The target is peptide methionine sulfoxide reductase MsrA/MsrB (MsrB domain) from Vibrio cholerae serotype O1.

Target sequence: DEQIRAKLTSLQYKVTQRDGTERPFDNEYWDNKEEGIYVDIVSGEPLFSSTDKYDSKTGWPSFTQPLNSSYIVTKDDNSLFYTRTEVRSRFADSHLGHVFNDGPAPTGLRYCMNSAAMRFIPK

Starting antibody Fv, with heavy (HC) and light (LC) chains each numbered sequentially: VH: QVQLVQSGAEVKKPGASVKVSCKASGYNFTAFLINWVRQAPGQGLEWMGWINSLQDKTDYAQKVQGRVTMTADTSTSTAYMDLRSLRSDDTAVYYCARSPPGSTSLFFDVWGQGTTVTVSS VL: DIVMTQTPLSLSVTPGQPASISCKSSQSLLNKYGDILLYWYLQKPGQPPQLLIYEASYRWSGVPDRFSGSGSGTDFTLKISRVEAEDVGIYYCMQSLQLPFTFGQGTKVEIK

Modelled complex:
Amino acid sequence: DEQIRAKLTSLQYKVTQRDGTERPFDNEYWDNKEEGIYVDIVSGEPLFSSTDKYDSKTGWPSFTQPLNSSYIVTKDDNSLFYTRTEVRSRFADSHLGHVFNDGPAPTGLRYCMNSAAMRFIPK
Amino acid sequence: QVQLVQSGAEVKKPGASVKVSCKASGYNFTAFLINWVRQAPGQGLEWMGWINSLQDKTDYAQKVQGRVTMTADTSTSTAYMDLRSLRSDDTAVYYCARSPPGSTSLFFDVWGQGTTVTVSS
Amino acid sequence: DIVMTQTPLSLSVTPGQPASISCKSSQSLLNKYGDILLYWYLQKPGQPPQLLIYEASYRWSGVPDRFSGSGSGTDFTLKISRVEAEDVGIYYCMQSLQLPFTFGQGTKVEIK
Repeated sequence: DEQIRAKLTSLQYKVTQRDGTERPFDNEYWDNKEEGIYVDIVSGEPLFSSTDKYDSKTGWPSFTQPLNSSYIVTKDDNSLFYTRTEVRSRFADSHLGHVFNDGPAPTGLRYCMNSAAMRFIPK
Repeated sequence: QVQLVQSGAEVKKPGASVKVSCKASGYNFTAFLINWVRQAPGQGLEWMGWINSLQDKTDYAQKVQGRVTMTADTSTSTAYMDLRSLRSDDTAVYYCARSPPGSTSLFFDVWGQGTTVTVSS
Repeated sequence: DIVMTQTPLSLSVTPGQPASISCKSSQSLLNKYGDILLYWYLQKPGQPPQLLIYEASYRWSGVPDRFSGSGSGTDFTLKISRVEAEDVGIYYCMQSLQLPFTFGQGTKVEIK
């Protein structure tokens, strides 16, 4: 934990290690339209592709599916007054965000992610 | 442009019901909670409840529990607040307000213009 | 319910002078993630409330930098470094740690 804290910003630590949420419309990637992939900020494991990114108009970067589901773990999150489905990275066990079933076809899914949990690698 | 536009003013007698609408535009309606907050004349703000239209889930303040129903029509991006068995102390301006999705913090970033409901005999 | 107490309830300020509003909660507003679930709203005359400050200290988009929020635990402050005519209205603090969400009584700010 101390080693992770030393290499992350306070926001990155709060999001990935303390399950925090960053501000909508005021985060690094919410409007990023460049081609590339998004990797876990802690481990570098691949999470999402720009080809699956879309504008959900929520103020957070949103994806229709992960790049490879084997790097994604989901679980129930009862931290608010209703249940959400939390998304975590498999190997770093970073809090990434939440997935919802109001996304566009064909998947119908919206992976609503914190920019601070990811690093963008341009193509 | 993100907007919440509410239905017009209502005058009701005690014992009647009122249904206030709140039409959202410019954003993904199901991604945000819709809260209802009222303000009696010369008084402060009072939270009444919220609806999560994605999960069709509501929570109501105890003071209005049993008299209020909050619903949403996702095909028209419209939330509704139906308050029954009206009393004179329900006279207030009723606001809808949205809360951001995916946040551990439930604040109200966009508010409707308000709907005045007057209950008088 | 969490009680939110604002002081003063009314404040008359000479234009260009600072203003300070206190909000005290009946219990800590810190959640398990380290967020401070305290917000400030301004209701200008004839308008709905608008968000000024979220999570105690962060200015919402479009809010001038003369507004600042501070505080932790149970004691919170909204400061306006130089009050302008457009700042007139009623300021409310709110908590979202527990249902029901609750507001302070409001602080009316006027220009004298």

Every structure and binding outcome here is computed, and none has been measured.

## Candidate 1: HC N52F + T104L

HC N52 in CDR-H2 grazes target Y82, and HC T104 in CDR-H3 grazes target T21 and L80. The predicted effect of the pair on binding is detrimental, so the starting design remains the baseline. Neither new side chain can be placed reliably, which leaves the cause unclear.

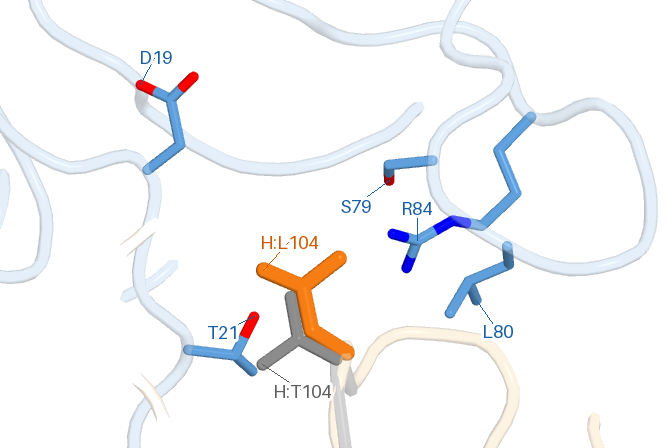
HC T104L near target T21 and L80, with the old side chain gray, the new one orange and target residues blue. Dashes in these pictures mark polar contacts in a single prediction; the text counts only contacts that most of the models share.

## Candidate 2: HC P101I

HC P101 in CDR-H3 rests against target T58 and W60. What this mutation does to modelled binding is strengthen it greatly, and it joins the baseline. HC I101 packs against target Y82 and F100, while its backbone hydrogen-bonds to Y82 and R84. Replacing proline frees an amide NH and relaxes the backbone, which probably lets the loop fit this aromatic patch.

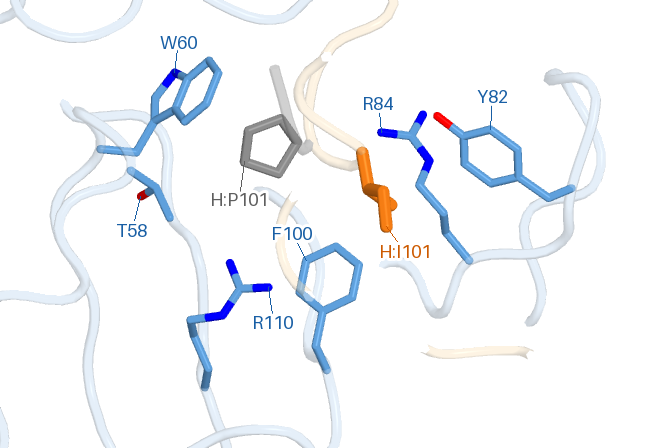
HC P101I among target T58, W60, Y82, R84 and F100.

## Candidate 3: HC Q55E + LC L99R

HC Q55 in CDR-H2 hydrogen-bonds to the target T83 backbone, and LC L99 in CDR-L3 lies against target F81. In the prediction, the pair appears to compromise binding severely and is dropped. Both new residues keep those partners, but HC W50 loses target Y82 and HC L54 loses target F100. Charges may suit these aromatic surroundings poorly, though the two contributions cannot be separated.

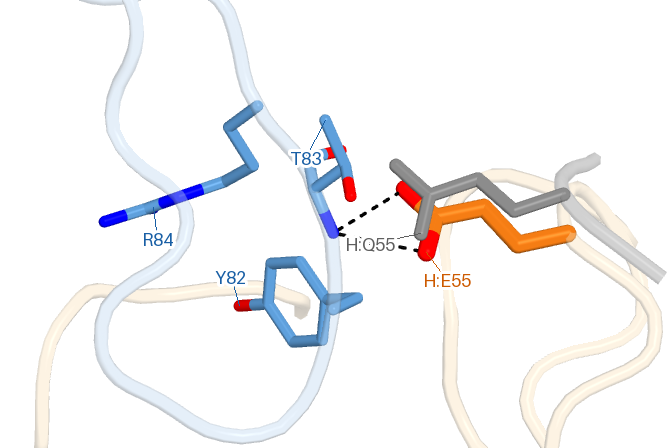
HC Q55E beside target Y82, T83 and R84.

## Candidate 4: HC Q55I + G102P

HC Q55 bonds to the target T83 backbone, and the backbone of HC G102 in CDR-H3 bonds to target R84. Modelled against the target, this variant shows about the same affinity, so the baseline stays. HC I55 loses its hydrogen bond, while HC P102 keeps its own and adds packing with target W60, F100 and C112. Extra contacts need not mean a better design.

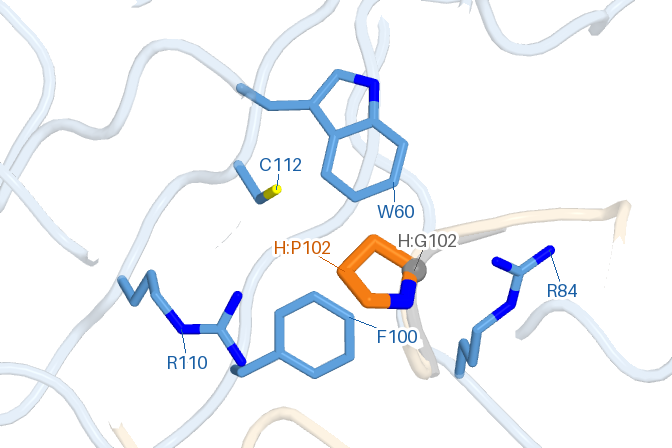
HC G102P near target W60, R84, F100 and C112.

## Candidate 5: LC Y33R + S96I

LC Y33 in CDR-L1 leans on target D19 and hydrogen-bonds to S79, while LC S96 in CDR-L3 skims target F81. The computed effect on binding is unfavorable, and neither is kept. LC R33 forms salt bridges with target D19 and D77, and LC I96 remains peripheral. The bridge from LC D35 to target K14 disappears, so disturbance elsewhere may outweigh the new charge pairs.

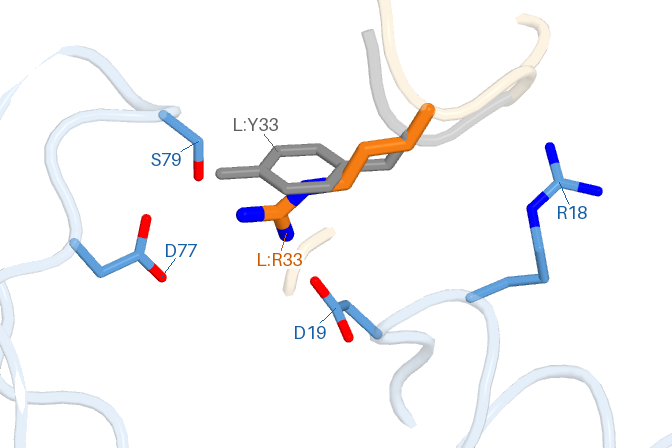
LC Y33R near target R18, D19, D77 and S79, with the old binder overlaid on the new pose.

## Candidate 6: HC G102P + L106Q

HC G102 bonds through its backbone to target R84, and HC L106, also in CDR-H3, contacts target F81. What the pair does to predicted binding is weaken it, so the baseline holds. HC P102 again meets target W60, F100 and C112, while HC Q106 trades F81 for a hydrogen bond to target Y82. HC S103 loses target W60 and LC Y58 loses target R23, suggesting that this combination seats the loops less well.

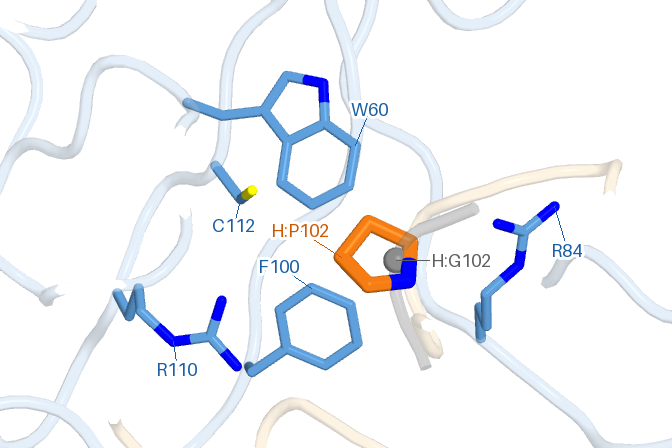
HC G102P with target W60, R84, F100 and C112.

## Candidate 7: LC L99K

LC L99 sits against the ring of target F81. According to the model, lysine here appears to impair binding, and leucine stays. LC K99 still reaches F81, but HC W50 no longer does. As with arginine in candidate 3, a charged side chain seems a poor substitute in this hydrophobic cluster.

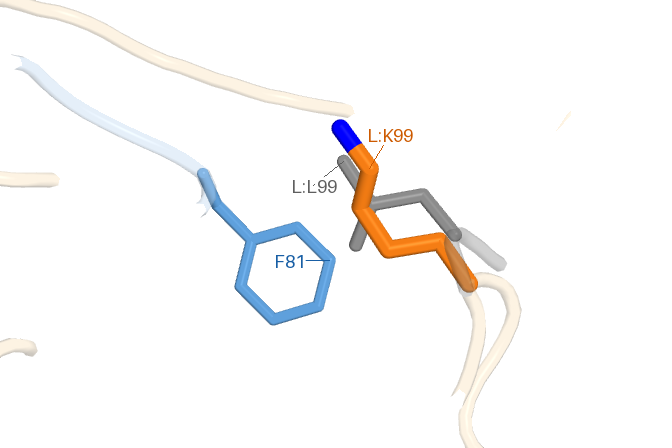
LC L99K beside target F81.

## Candidate 8: LC L97Y

LC L97 in CDR-L3 makes only glancing contact with target F81. The variant shows essentially no change in predicted affinity and is not adopted. Tyrosine is equally marginal, probably because this position offers little access to the target. HC W50 loses target F81 here too, so that loss alone is unlikely to explain candidate 7.

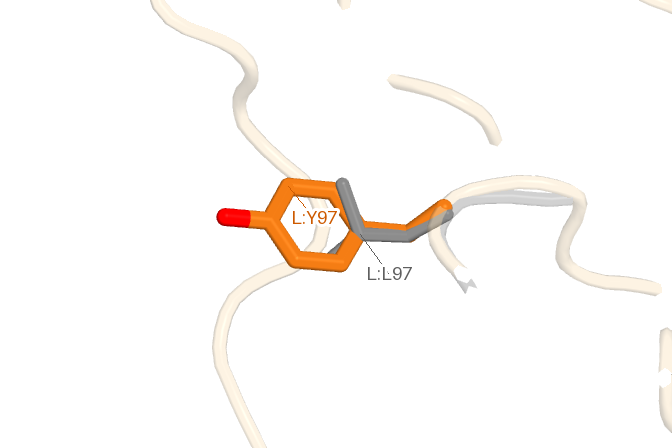
LC L97Y, with no target residue close enough to draw.

## Candidate 9: HC Q55I

HC Q55, with its hydrogen bond to the target T83 backbone, now changes alone. The expected effect on binding is neutral, and the baseline keeps glutamine. HC I55 only brushes target Y82 and T83, while HC N28 and A31 gain hydrogen bonds with target D102. The original bond appears dispensable, or else compensated.

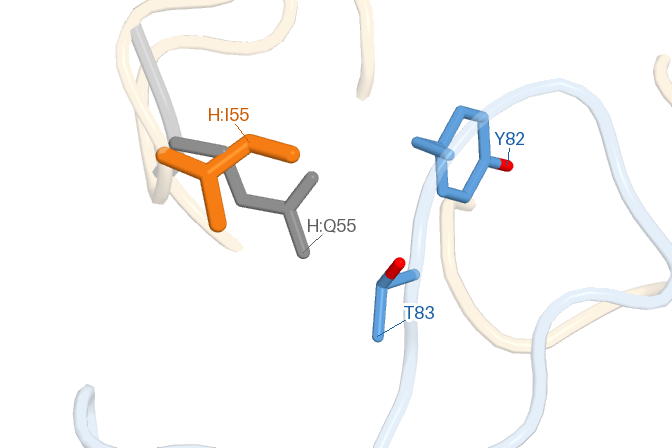
HC Q55I next to target Y82 and T83.

## Candidate 10: HC D59V

HC D59 in CDR-H2 is just within reach of target F81. What valine does to computed binding is leave it much as it is, so the baseline is unchanged. HC V59 has no persistent target contact, suggesting that its hydrophobic surface lies too far away to help.

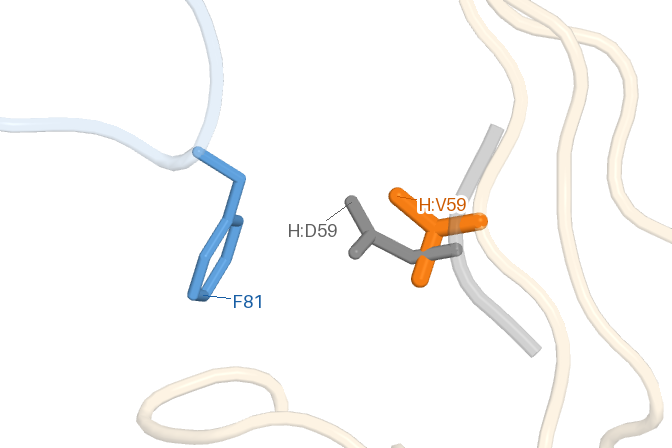
HC D59V near target F81.

## Candidate 11: LC Y33N + Y54D

LC Y33 contacts target D19 and S79, and framework residue LC Y54 both packs against and hydrogen-bonds to target R23. In the prediction, the pair appears to boost binding slightly, and both enter the baseline. LC N33 hydrogen-bonds to the backbone of target R18 and D19. LC D54 and its neighbor LC E55 each form a salt bridge with target R23. This charge pairing plausibly helps, but neither mutation is isolated.

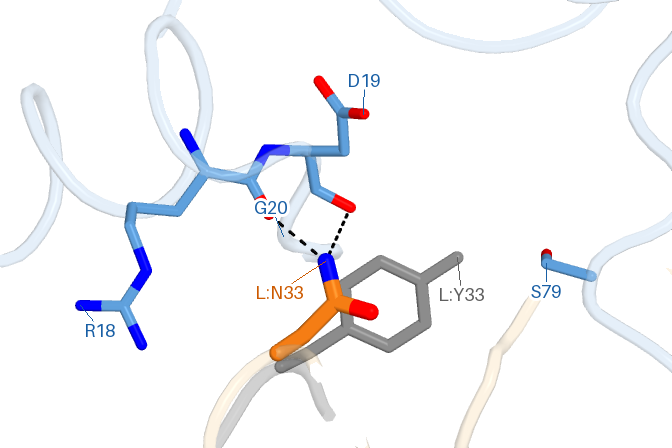
LC Y33N near target R18, D19, G20 and S79.

## Candidate 12: HC Q55E

HC Q55 still bonds to the target T83 backbone. Modelled against the target, the glutamate variant loses affinity and is set aside. HC E55 retains only a faint contact with T83. Since isoleucine gives up the same bond without penalty, the likelier problem is the negative charge, which is costly to shield from water without a partner.

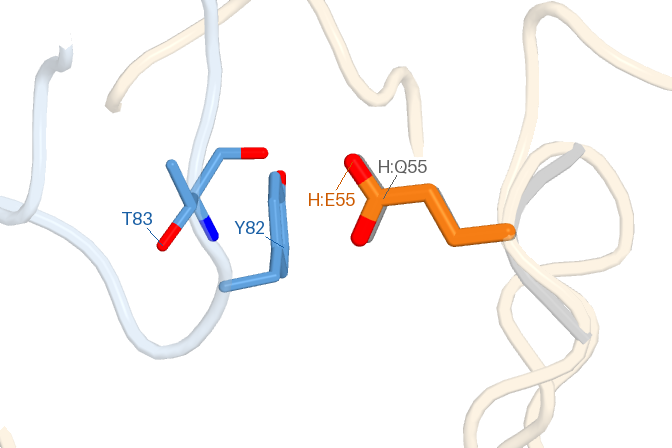
HC Q55E next to target Y82 and T83.

## Candidate 13: LC F101E

LC F101 in CDR-L3 packs against target F81. The predicted effect of glutamate is strongly detrimental, so phenylalanine stays. LC E101 makes no lasting target contact, HC W50 loses target F81, and HC I101 loses its backbone bond to target Y82. Swapping a ring for a charge probably disrupts the pocket that both chains form around F81.

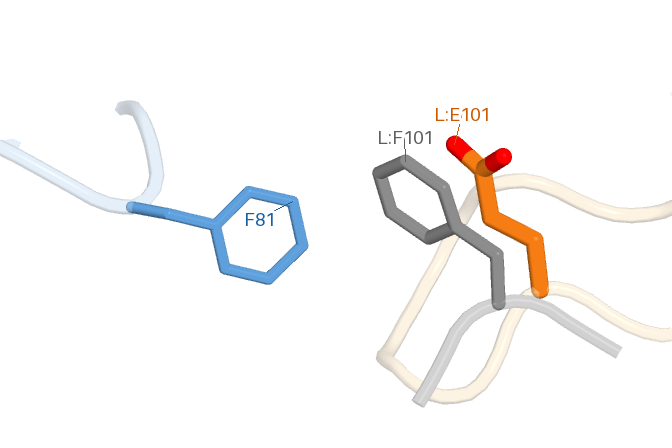
LC F101E beside target F81.

## Candidate 14: LC D35Q

LC D35 in CDR-L1 forms a salt bridge with K14 on a target helix. The mutation leaves modelled binding about as it is and is not carried forward. LC Q35 merely grazes target K14 and T21. The bridge seems to contribute little, as is common when water competes for both charges.

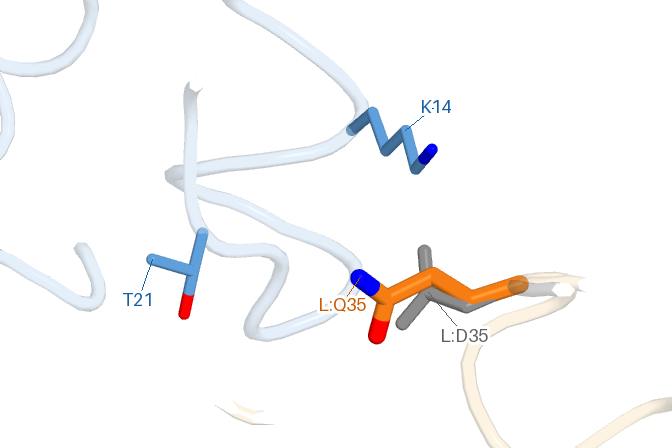
LC D35Q near target K14 and T21.

## Candidate 15: LC N33F

LC N33 hydrogen-bonds to the backbone of target R18 and D19. According to the model, phenylalanine appears to boost binding, and it joins the baseline. LC F33 lies against target D19 and S79, the partners of the original tyrosine. Covering these loops with a ring may be worth more than asparagine's hydrogen bonds.

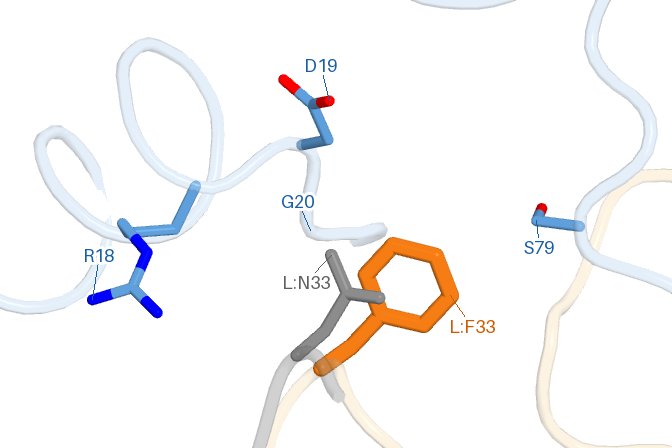
LC N33F among target R18, D19, G20 and S79.

## Candidate 16: HC P100Y + L106Q

In CDR-H3, HC P100 contacts target W60 and HC L106 contacts target F81. This variant shows a gain in computed affinity and becomes the baseline. HC Y100 spans target P24, F25 and W60, and HC Q106 hydrogen-bonds to target Y82. Because HC L106Q also occurs in the unfavorable candidate 6, tyrosine's broader packing is a plausible explanation, but neither mutation is tested alone.

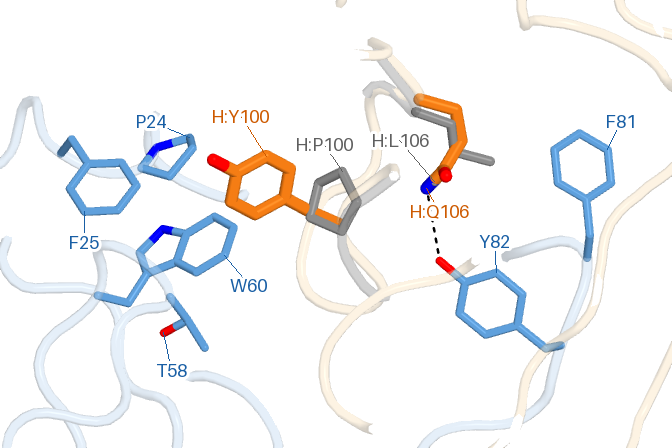
HC P100Y + L106Q with target P24, F25, W60, F81 and Y82.

## Candidate 17: HC N52D + Q55I

HC N52 lightly touches target Y82, and HC Q55 bonds to the target T83 backbone. The predicted effect on binding is severely detrimental, and the baseline stands. Both new residues make only faint contact. HC L54 loses target D102, and hydrogen bonds from HC K57 to target F81 and HC I101 to target R84 vanish. HC Q55I alone is neutral on an earlier baseline, so suspicion falls on the charge of HC D52.

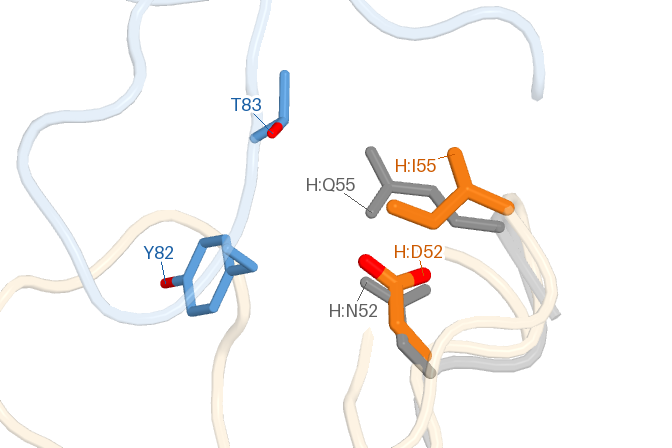
HC N52D + Q55I near target Y82 and T83.

## The resulting design

Candidate 16 is the best overall, with predicted binding far better than at the start. It carries HC P100Y + P101I + L106Q and LC Y33F + Y54D.

Final sequence: VH: QVQLVQSGAEVKKPGASVKVSCKASGYNFTAFLINWVRQAPGQGLEWMGWINSLQDKTDYAQKVQGRVTMTADTSTSTAYMDLRSLRSDDTAVYYCARSYIGSTSQFFDVWGQGTTVTVSS VL: DIVMTQTPLSLSVTPGQPASISCKSSQSLLNKFGDILLYWYLQKPGQPPQLLIDEASYRWSGVPDRFSGSGSGTDFTLKISRVEAEDVGIYYCMQSLQLPFTFGQGTKVEIK

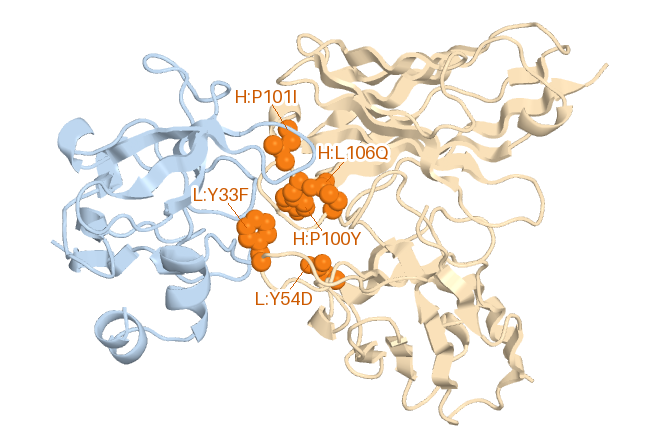
The final complex, with the target pale blue, the binder pale orange and side chains that differ from the start as orange spheres.

## What this target wants

The predictions favor hydrophobic packing against the target's aromatic residues. The clearest gain is isoleucine at HC 101, which meets target Y82 and F100 and allows backbone hydrogen bonds. Tyrosine at HC 100, covering target P24, F25 and W60, is favored together with glutamine at HC 106. Target F81 appears to want nonpolar neighbors, supplied by HC W50, LC L99 and LC F101.

On the polar side of the site, the predictions prefer phenylalanine to asparagine at LC 33 and are consistent with acidic residues at LC 54 and 55 facing target R23. The single substitutions tried at HC 59, LC 35 and LC 97 make little difference.

Above all, the predictions favor keeping new charges away from target F81, Y82 and T83: every candidate that introduces one at HC 52, HC 55, LC 99 or LC 101 is expected to bind less well.